Client: My starting design is a nanobody against an HPt domain-containing protein from Pirellulales. How does it sit?

Target: MRTITSPHDGHDSSSAPMDVPDALSRLGDDRELLSAIIEIFLEDYPALLDKIRRAVMGNDPPTLQRAAHNLKGLAVTLSAGDVAAAASRLEHMGSANCLSDAAAAVAELESHLNDLNSAAQRYVKNPR

Nanobody: QVQLVESGGGLVQAGGSLRLSCAASGFTFSIHFMYWYRQAPGKEREWVAAIYAGSGRTRYADSVKGRFTISRDNAKNTVYLQMNSLKPEDTAVYYCNVLVLLPSPEVPRYWGQGTQVTVSA

Consultant: The structures and outcomes here are all predictions, with no measured affinity behind them. Numbering is sequential along each chain, not an antibody scheme.

The binder's Phe33 and Tyr35 in CDR1 and Tyr52 in CDR2 cover a hydrophobic patch formed by the target's Leu33, Ile37, Ile40 and Leu74. CDR2's Arg57 and Arg59 form salt bridges along the target's acidic Glu39, Glu43 and Asp44. CDR3 reaches the target's Arg26, Gly73 and Val76.

Client: What does S55R/L101H do?

Consultant: The predicted effect is strongly negative. In CDR2, Ser55 hydrogen-bonds to the target's Asp44, whereas arginine merely lies against it, forming no salt bridge. In CDR3, histidine keeps leucine's contacts with the target's Gly73 and Val76, but may be too polar for that surface.

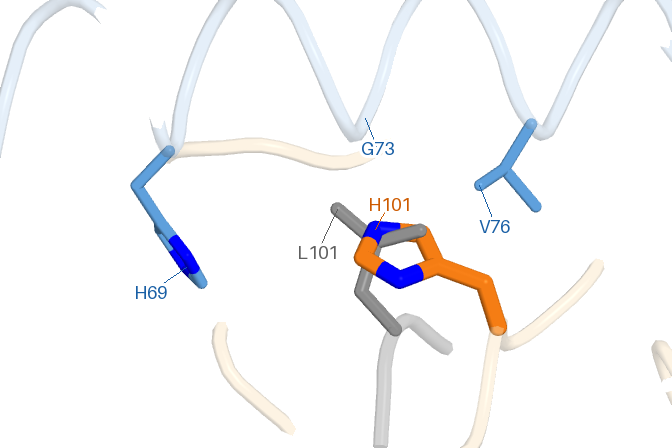
L101H near the target's Gly73 and Val76, with the old side chain gray, the new orange and target residues blue. These views use one predicted model apiece and draw its polar contacts as dashes; the discussion ignores those that don't recur across predictions.

Client: And Y35I/S55D?

Consultant: This candidate badly underperforms in silico. Tyr35 rests on the target's Leu33 and Ile37, while the shorter isoleucine only grazes Leu33. Asp55 replaces the hydrogen bond to the target's Asp44 with a likely repulsion between negative charges.

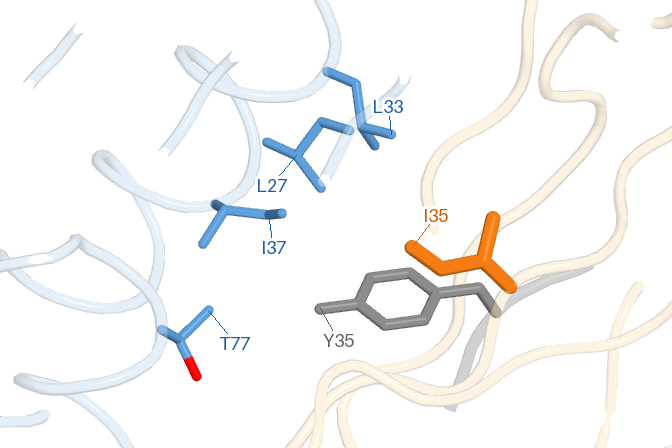
Y35I with the target's Leu33 and Ile37.

Client: How about A50Y/V107E?

Consultant: It is predicted to be very harmful. With no reliable pose, any explanation is tentative. CDR2's Ala50 just brushes the target's Leu33 and may lack room for a ring, while Glu107 puts a charge where CDR3's valine meets the target's nonpolar Val76.

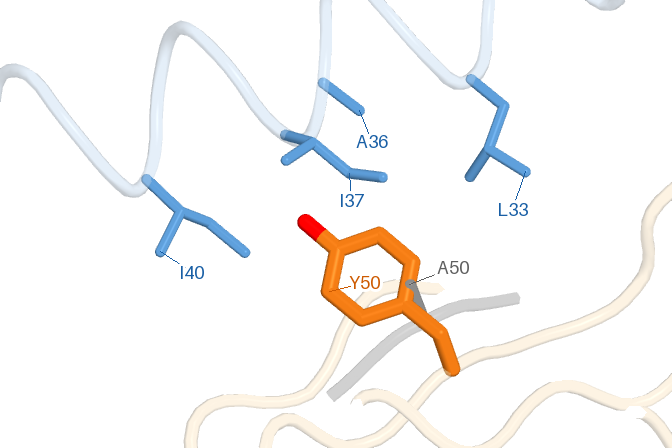
A50Y with the target's Leu33, Ala36, Ile37 and Ile40.

Client: What about Y52L/R57T?

Consultant: The predicted effect is negative. Leu52 keeps tyrosine's contact with the target's Ile40 but not Leu74. Thr57 hydrogen-bonds to the target's Asp44 but, being neutral, gives up arginine's salt bridges to Glu43 and Asp44.

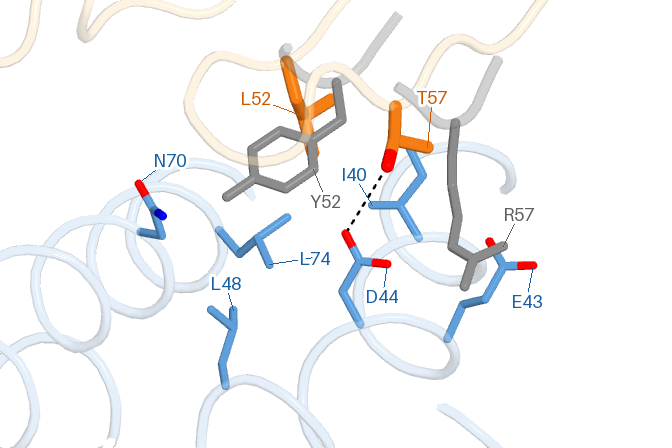
Y52L/R57T with the target's Ile40, Glu43, Asp44 and Leu74.

Client: And A50G/R57K?

Consultant: It underperforms the parent by a wide margin in silico. Lysine preserves the salt bridges but loses arginine's packing against the target's Ile40, so charge alone may not suffice. Glycine gives up alanine's light touch on the target's Leu33 and could also loosen the backbone.

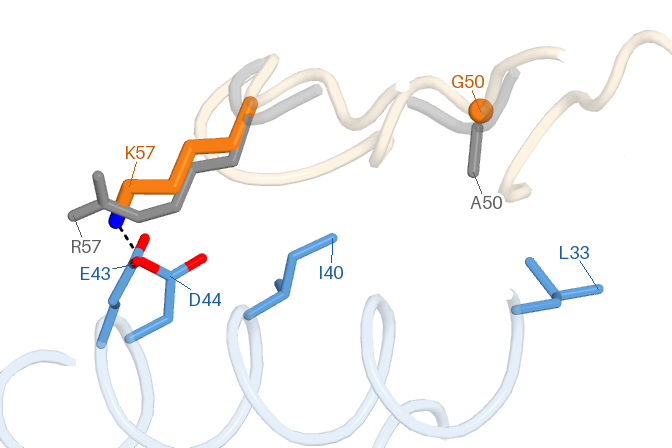
A50G/R57K with the target's Leu33, Ile40, Glu43 and Asp44.

Client: What does L101I/P105D do?

Consultant: It is predicted to be helpful, and becomes the parent. Ile101 covers the target's Gly73 and Val76 as leucine does. In CDR3, Pro105 has no lasting contact, whereas aspartate forms a salt bridge with the target's Lys72. That is a plausible source of the gain, although the swaps arrive together and some hydrogen bonds to the target's backbone disappear.

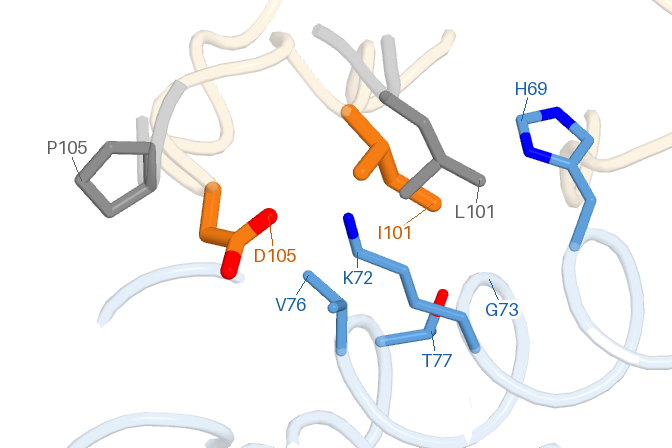
L101I/P105D with the target's Lys72, Gly73 and Val76.

Client: How does F33K/T58V fare?

Consultant: The predicted effect is severely negative, and no dependable pose emerges. Phe33 sits among the target's Ile37, Ile40, Leu74 and Thr77, where burying a lysine's charge is probably costly. CDR2's Thr58 only skims the target's Ile40, so its part is unclear.

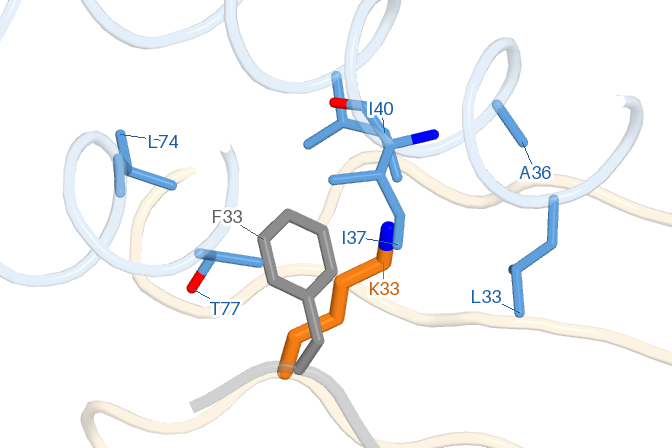
F33K laid onto the parent's pose, with the target's Ile37, Ile40, Leu74 and Thr77.

Client: And I101L/D105N?

Consultant: It is predicted to be harmless but no better, so the parent stays. Leu101 keeps the target's Gly73 and trades Val76 for His69. Asn105 replaces the salt bridge to the target's Lys72 with a hydrogen bond, suggesting that a neutral polar partner can serve.

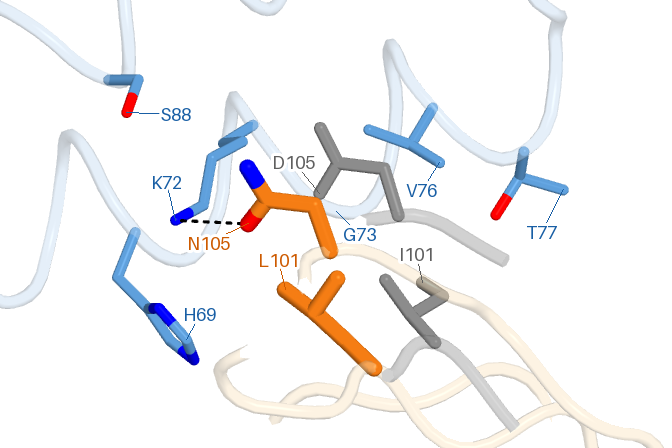
I101L/D105N with the target's His69, Lys72, Gly73 and Val76.

Client: What about F33M/Y35L?

Consultant: This pair underperforms in silico. Of phenylalanine's partners on the target, Met33 retains only Ile37, while Leu35 keeps Leu33 but loses Ile37. Both remain hydrophobic, so the broad shape of the rings seems to matter too.

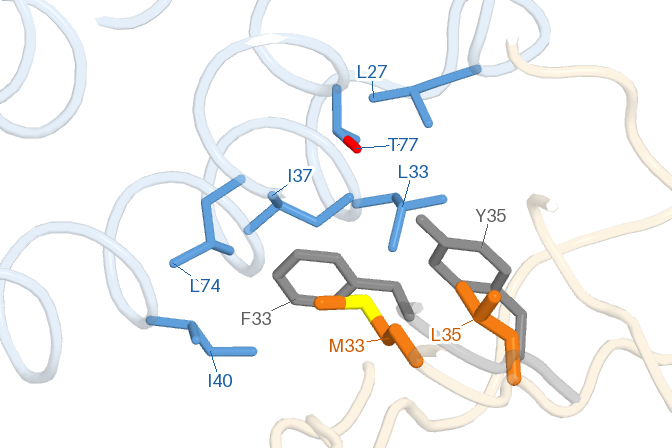
F33M/Y35L with the target's Leu33, Ile37, Ile40 and Leu74.

Client: And I31V/I101S?

Consultant: The predicted effect is negative. CDR1's Ile31 touches the target's His69 and Asn70, but valine reaches only Asn70. Small, polar Ser101 hardly meets the target's Gly73 and Val76. Both swaps thin the packing, and either could be responsible.

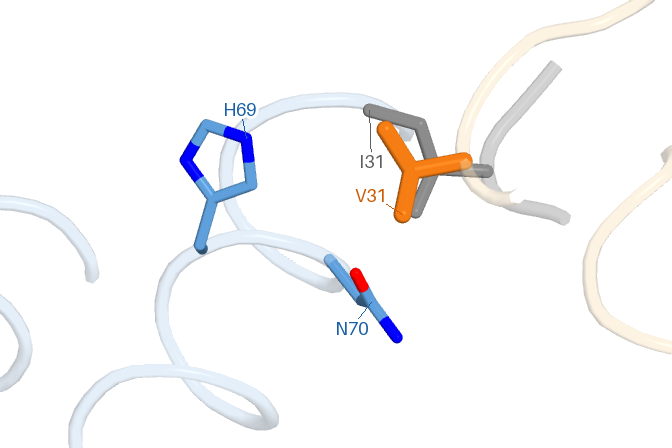
I31V with the target's His69 and Asn70.

Client: How about F33R/Y52K?

Consultant: It is predicted to be highly harmful, and its pose is unresolved. Rings that cover the target's Ile37, Ile40 and Leu74 become flexible, charged chains, which that oily surface presumably cannot accommodate.

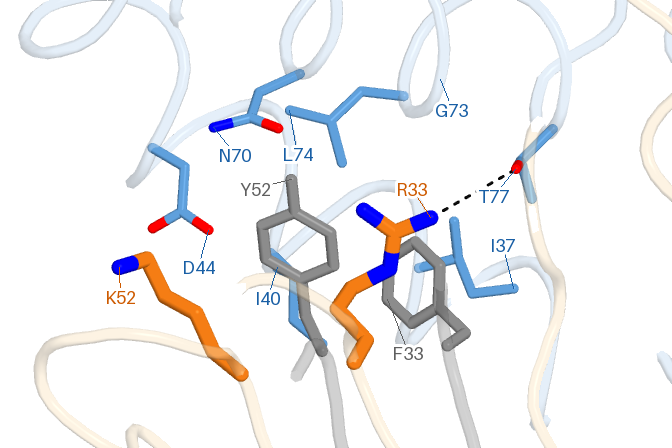
F33R/Y52K with the target's Ile37, Ile40 and Leu74.

Client: What does A50F/R57I do?

Consultant: In silico, it underperforms heavily. Phe50 reaches beyond alanine to the target's Ala36, Ile37 and Ile40, but Ile57 keeps only Ile40 and forfeits the salt bridges. The binder's Ser55 also loses its hydrogen bond. The added packing may not repay those losses, or the ring may itself crowd the interface.

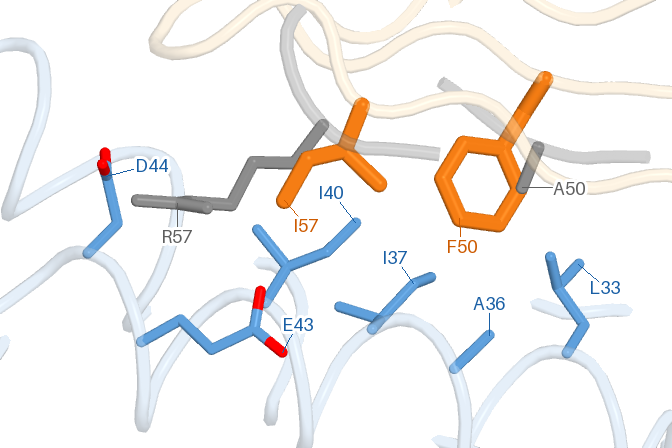
A50F/R57I with the target's Ala36, Ile37, Ile40, Glu43 and Asp44.

Client: And Y52T/D105E?

Consultant: It is predicted to be harmful. Thr52 touches the target's Ile40 but, like leucine earlier, misses Leu74. Glu105 keeps aspartate's charge yet loses the salt bridge to the target's Lys72, perhaps because the longer chain positions it poorly.

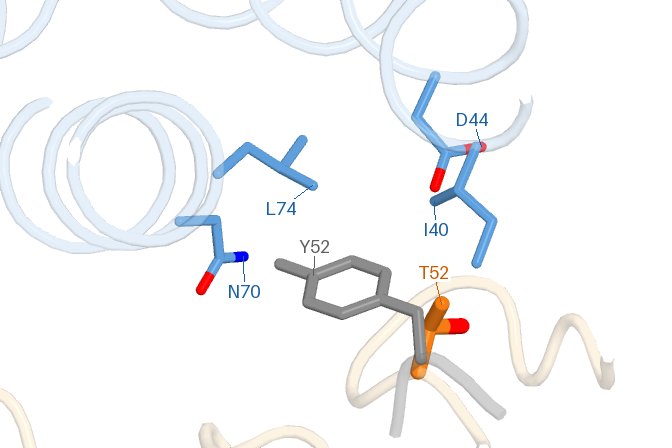
Y52T with the target's Ile40 and Leu74.

Client: What about S30T/V107L?

Consultant: This candidate outperforms the parent in silico and takes its place. The parent's Val107 touches the target's Arg26, and the longer leucine spans both Arg26 and Val76. The binder's Arg109 regains a hydrogen bond to the backbone of Arg26. Neither serine nor threonine at CDR1 position 30 makes steady contact, so Leu107 is the likelier contributor, though it is not tested alone.

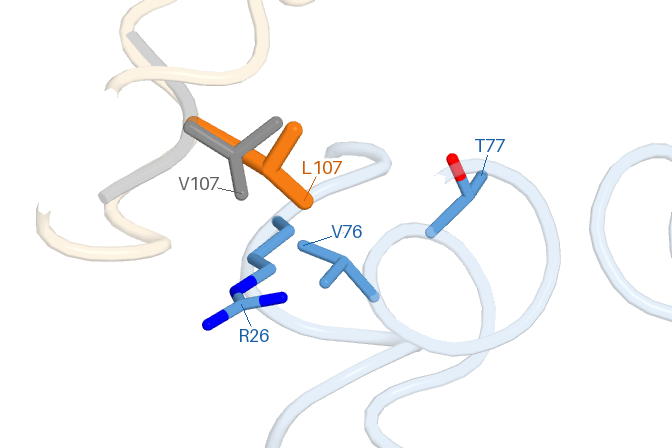
V107L with the target's Arg26 and Val76.

Client: How does F33G/I101R fare?

Consultant: The predicted effect is sharply negative. Glycine removes the ring and its contacts, probably leaving a gap over the hydrophobic patch. Arg101 stays on the target's Gly73 and adds a hydrogen bond to His69, which does not rescue the pair.

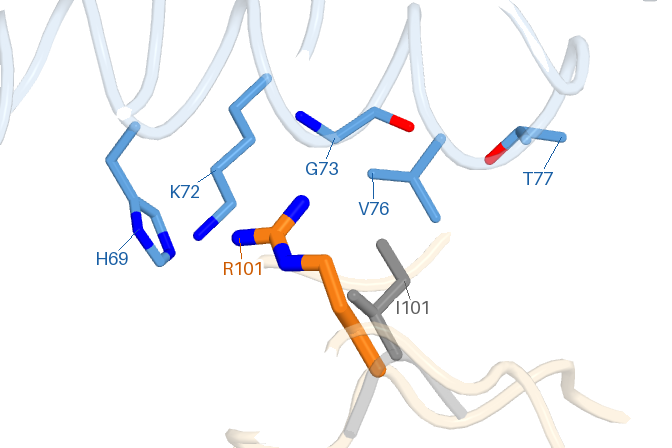
I101R with the target's His69 and Gly73.

Client: And F29G/R109N?

Consultant: The predicted effect is neutral, and the parent is kept. CDR1 position 29 has no stable target contact either way. Asn109 drops arginine's hydrogen bond to the target's Arg26 backbone. That bond may be dispensable, or offset by a new one from the binder's Thr30 to the target's His69.

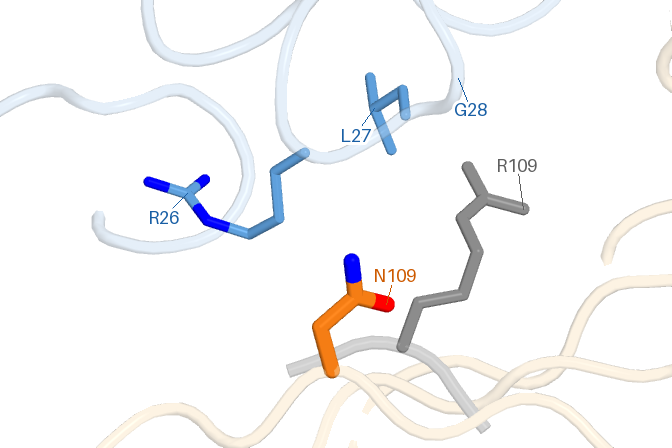
R109N with the target's Arg26 and Leu27.

Client: What about I101A/L107Y?

Consultant: It underperforms in silico. Ala101 appears too short to keep isoleucine's contact with the target's Gly73. Tyr107 holds the target's Val76 but loses Arg26, so a larger side chain does not guarantee more coverage.

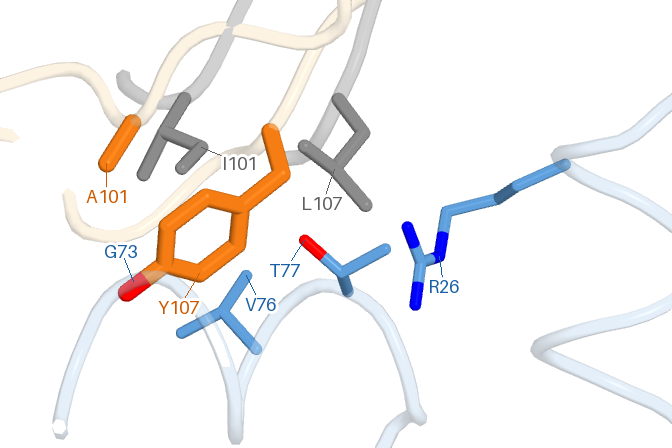
I101A/L107Y with the target's Arg26, Gly73 and Val76.

Client: Which design comes out best overall?

Consultant: The one carrying S30T/L101I/P105D/V107L, which outperforms the start in silico and has a confidently predicted interface.

Final sequence: QVQLVESGGGLVQAGGSLRLSCAASGFTFTIHFMYWYRQAPGKEREWVAAIYAGSGRTRYADSVKGRFTISRDNAKNTVYLQMNSLKPEDTAVYYCNVLVILPSDELPRYWGQGTQVTVSA

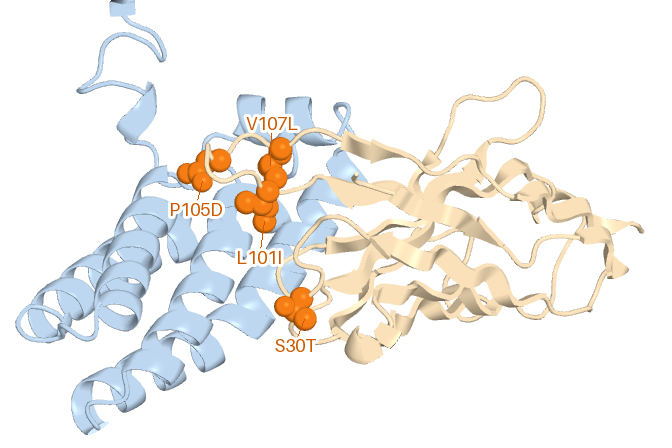
The final complex, with the target pale blue, the binder pale orange and the changed side chains as orange spheres.

Client: So what does this target want from a binder?

Consultant: Every candidate pairs its swaps, so lessons about single positions are inferences. The predictions favor aromatic rings at binder positions 33, 35 and 52 over the target's hydrophobic patch, with alanine at 50. Against the acidic stretch, they favor Ser55 and Arg57, alongside Arg59, which is never varied. Near the target's His69, Gly73 and Val76, they favor medium aliphatic side chains: isoleucine at 31, isoleucine or leucine at 101, and leucine at 107. Position 105 suits a short polar partner for the target's Lys72, either aspartate or asparagine.

They disfavor shrinking or charging the central rings, putting a ring at 50, placing an acid beside the target's Asp44, replacing Arg57, and making position 101 tiny or polar.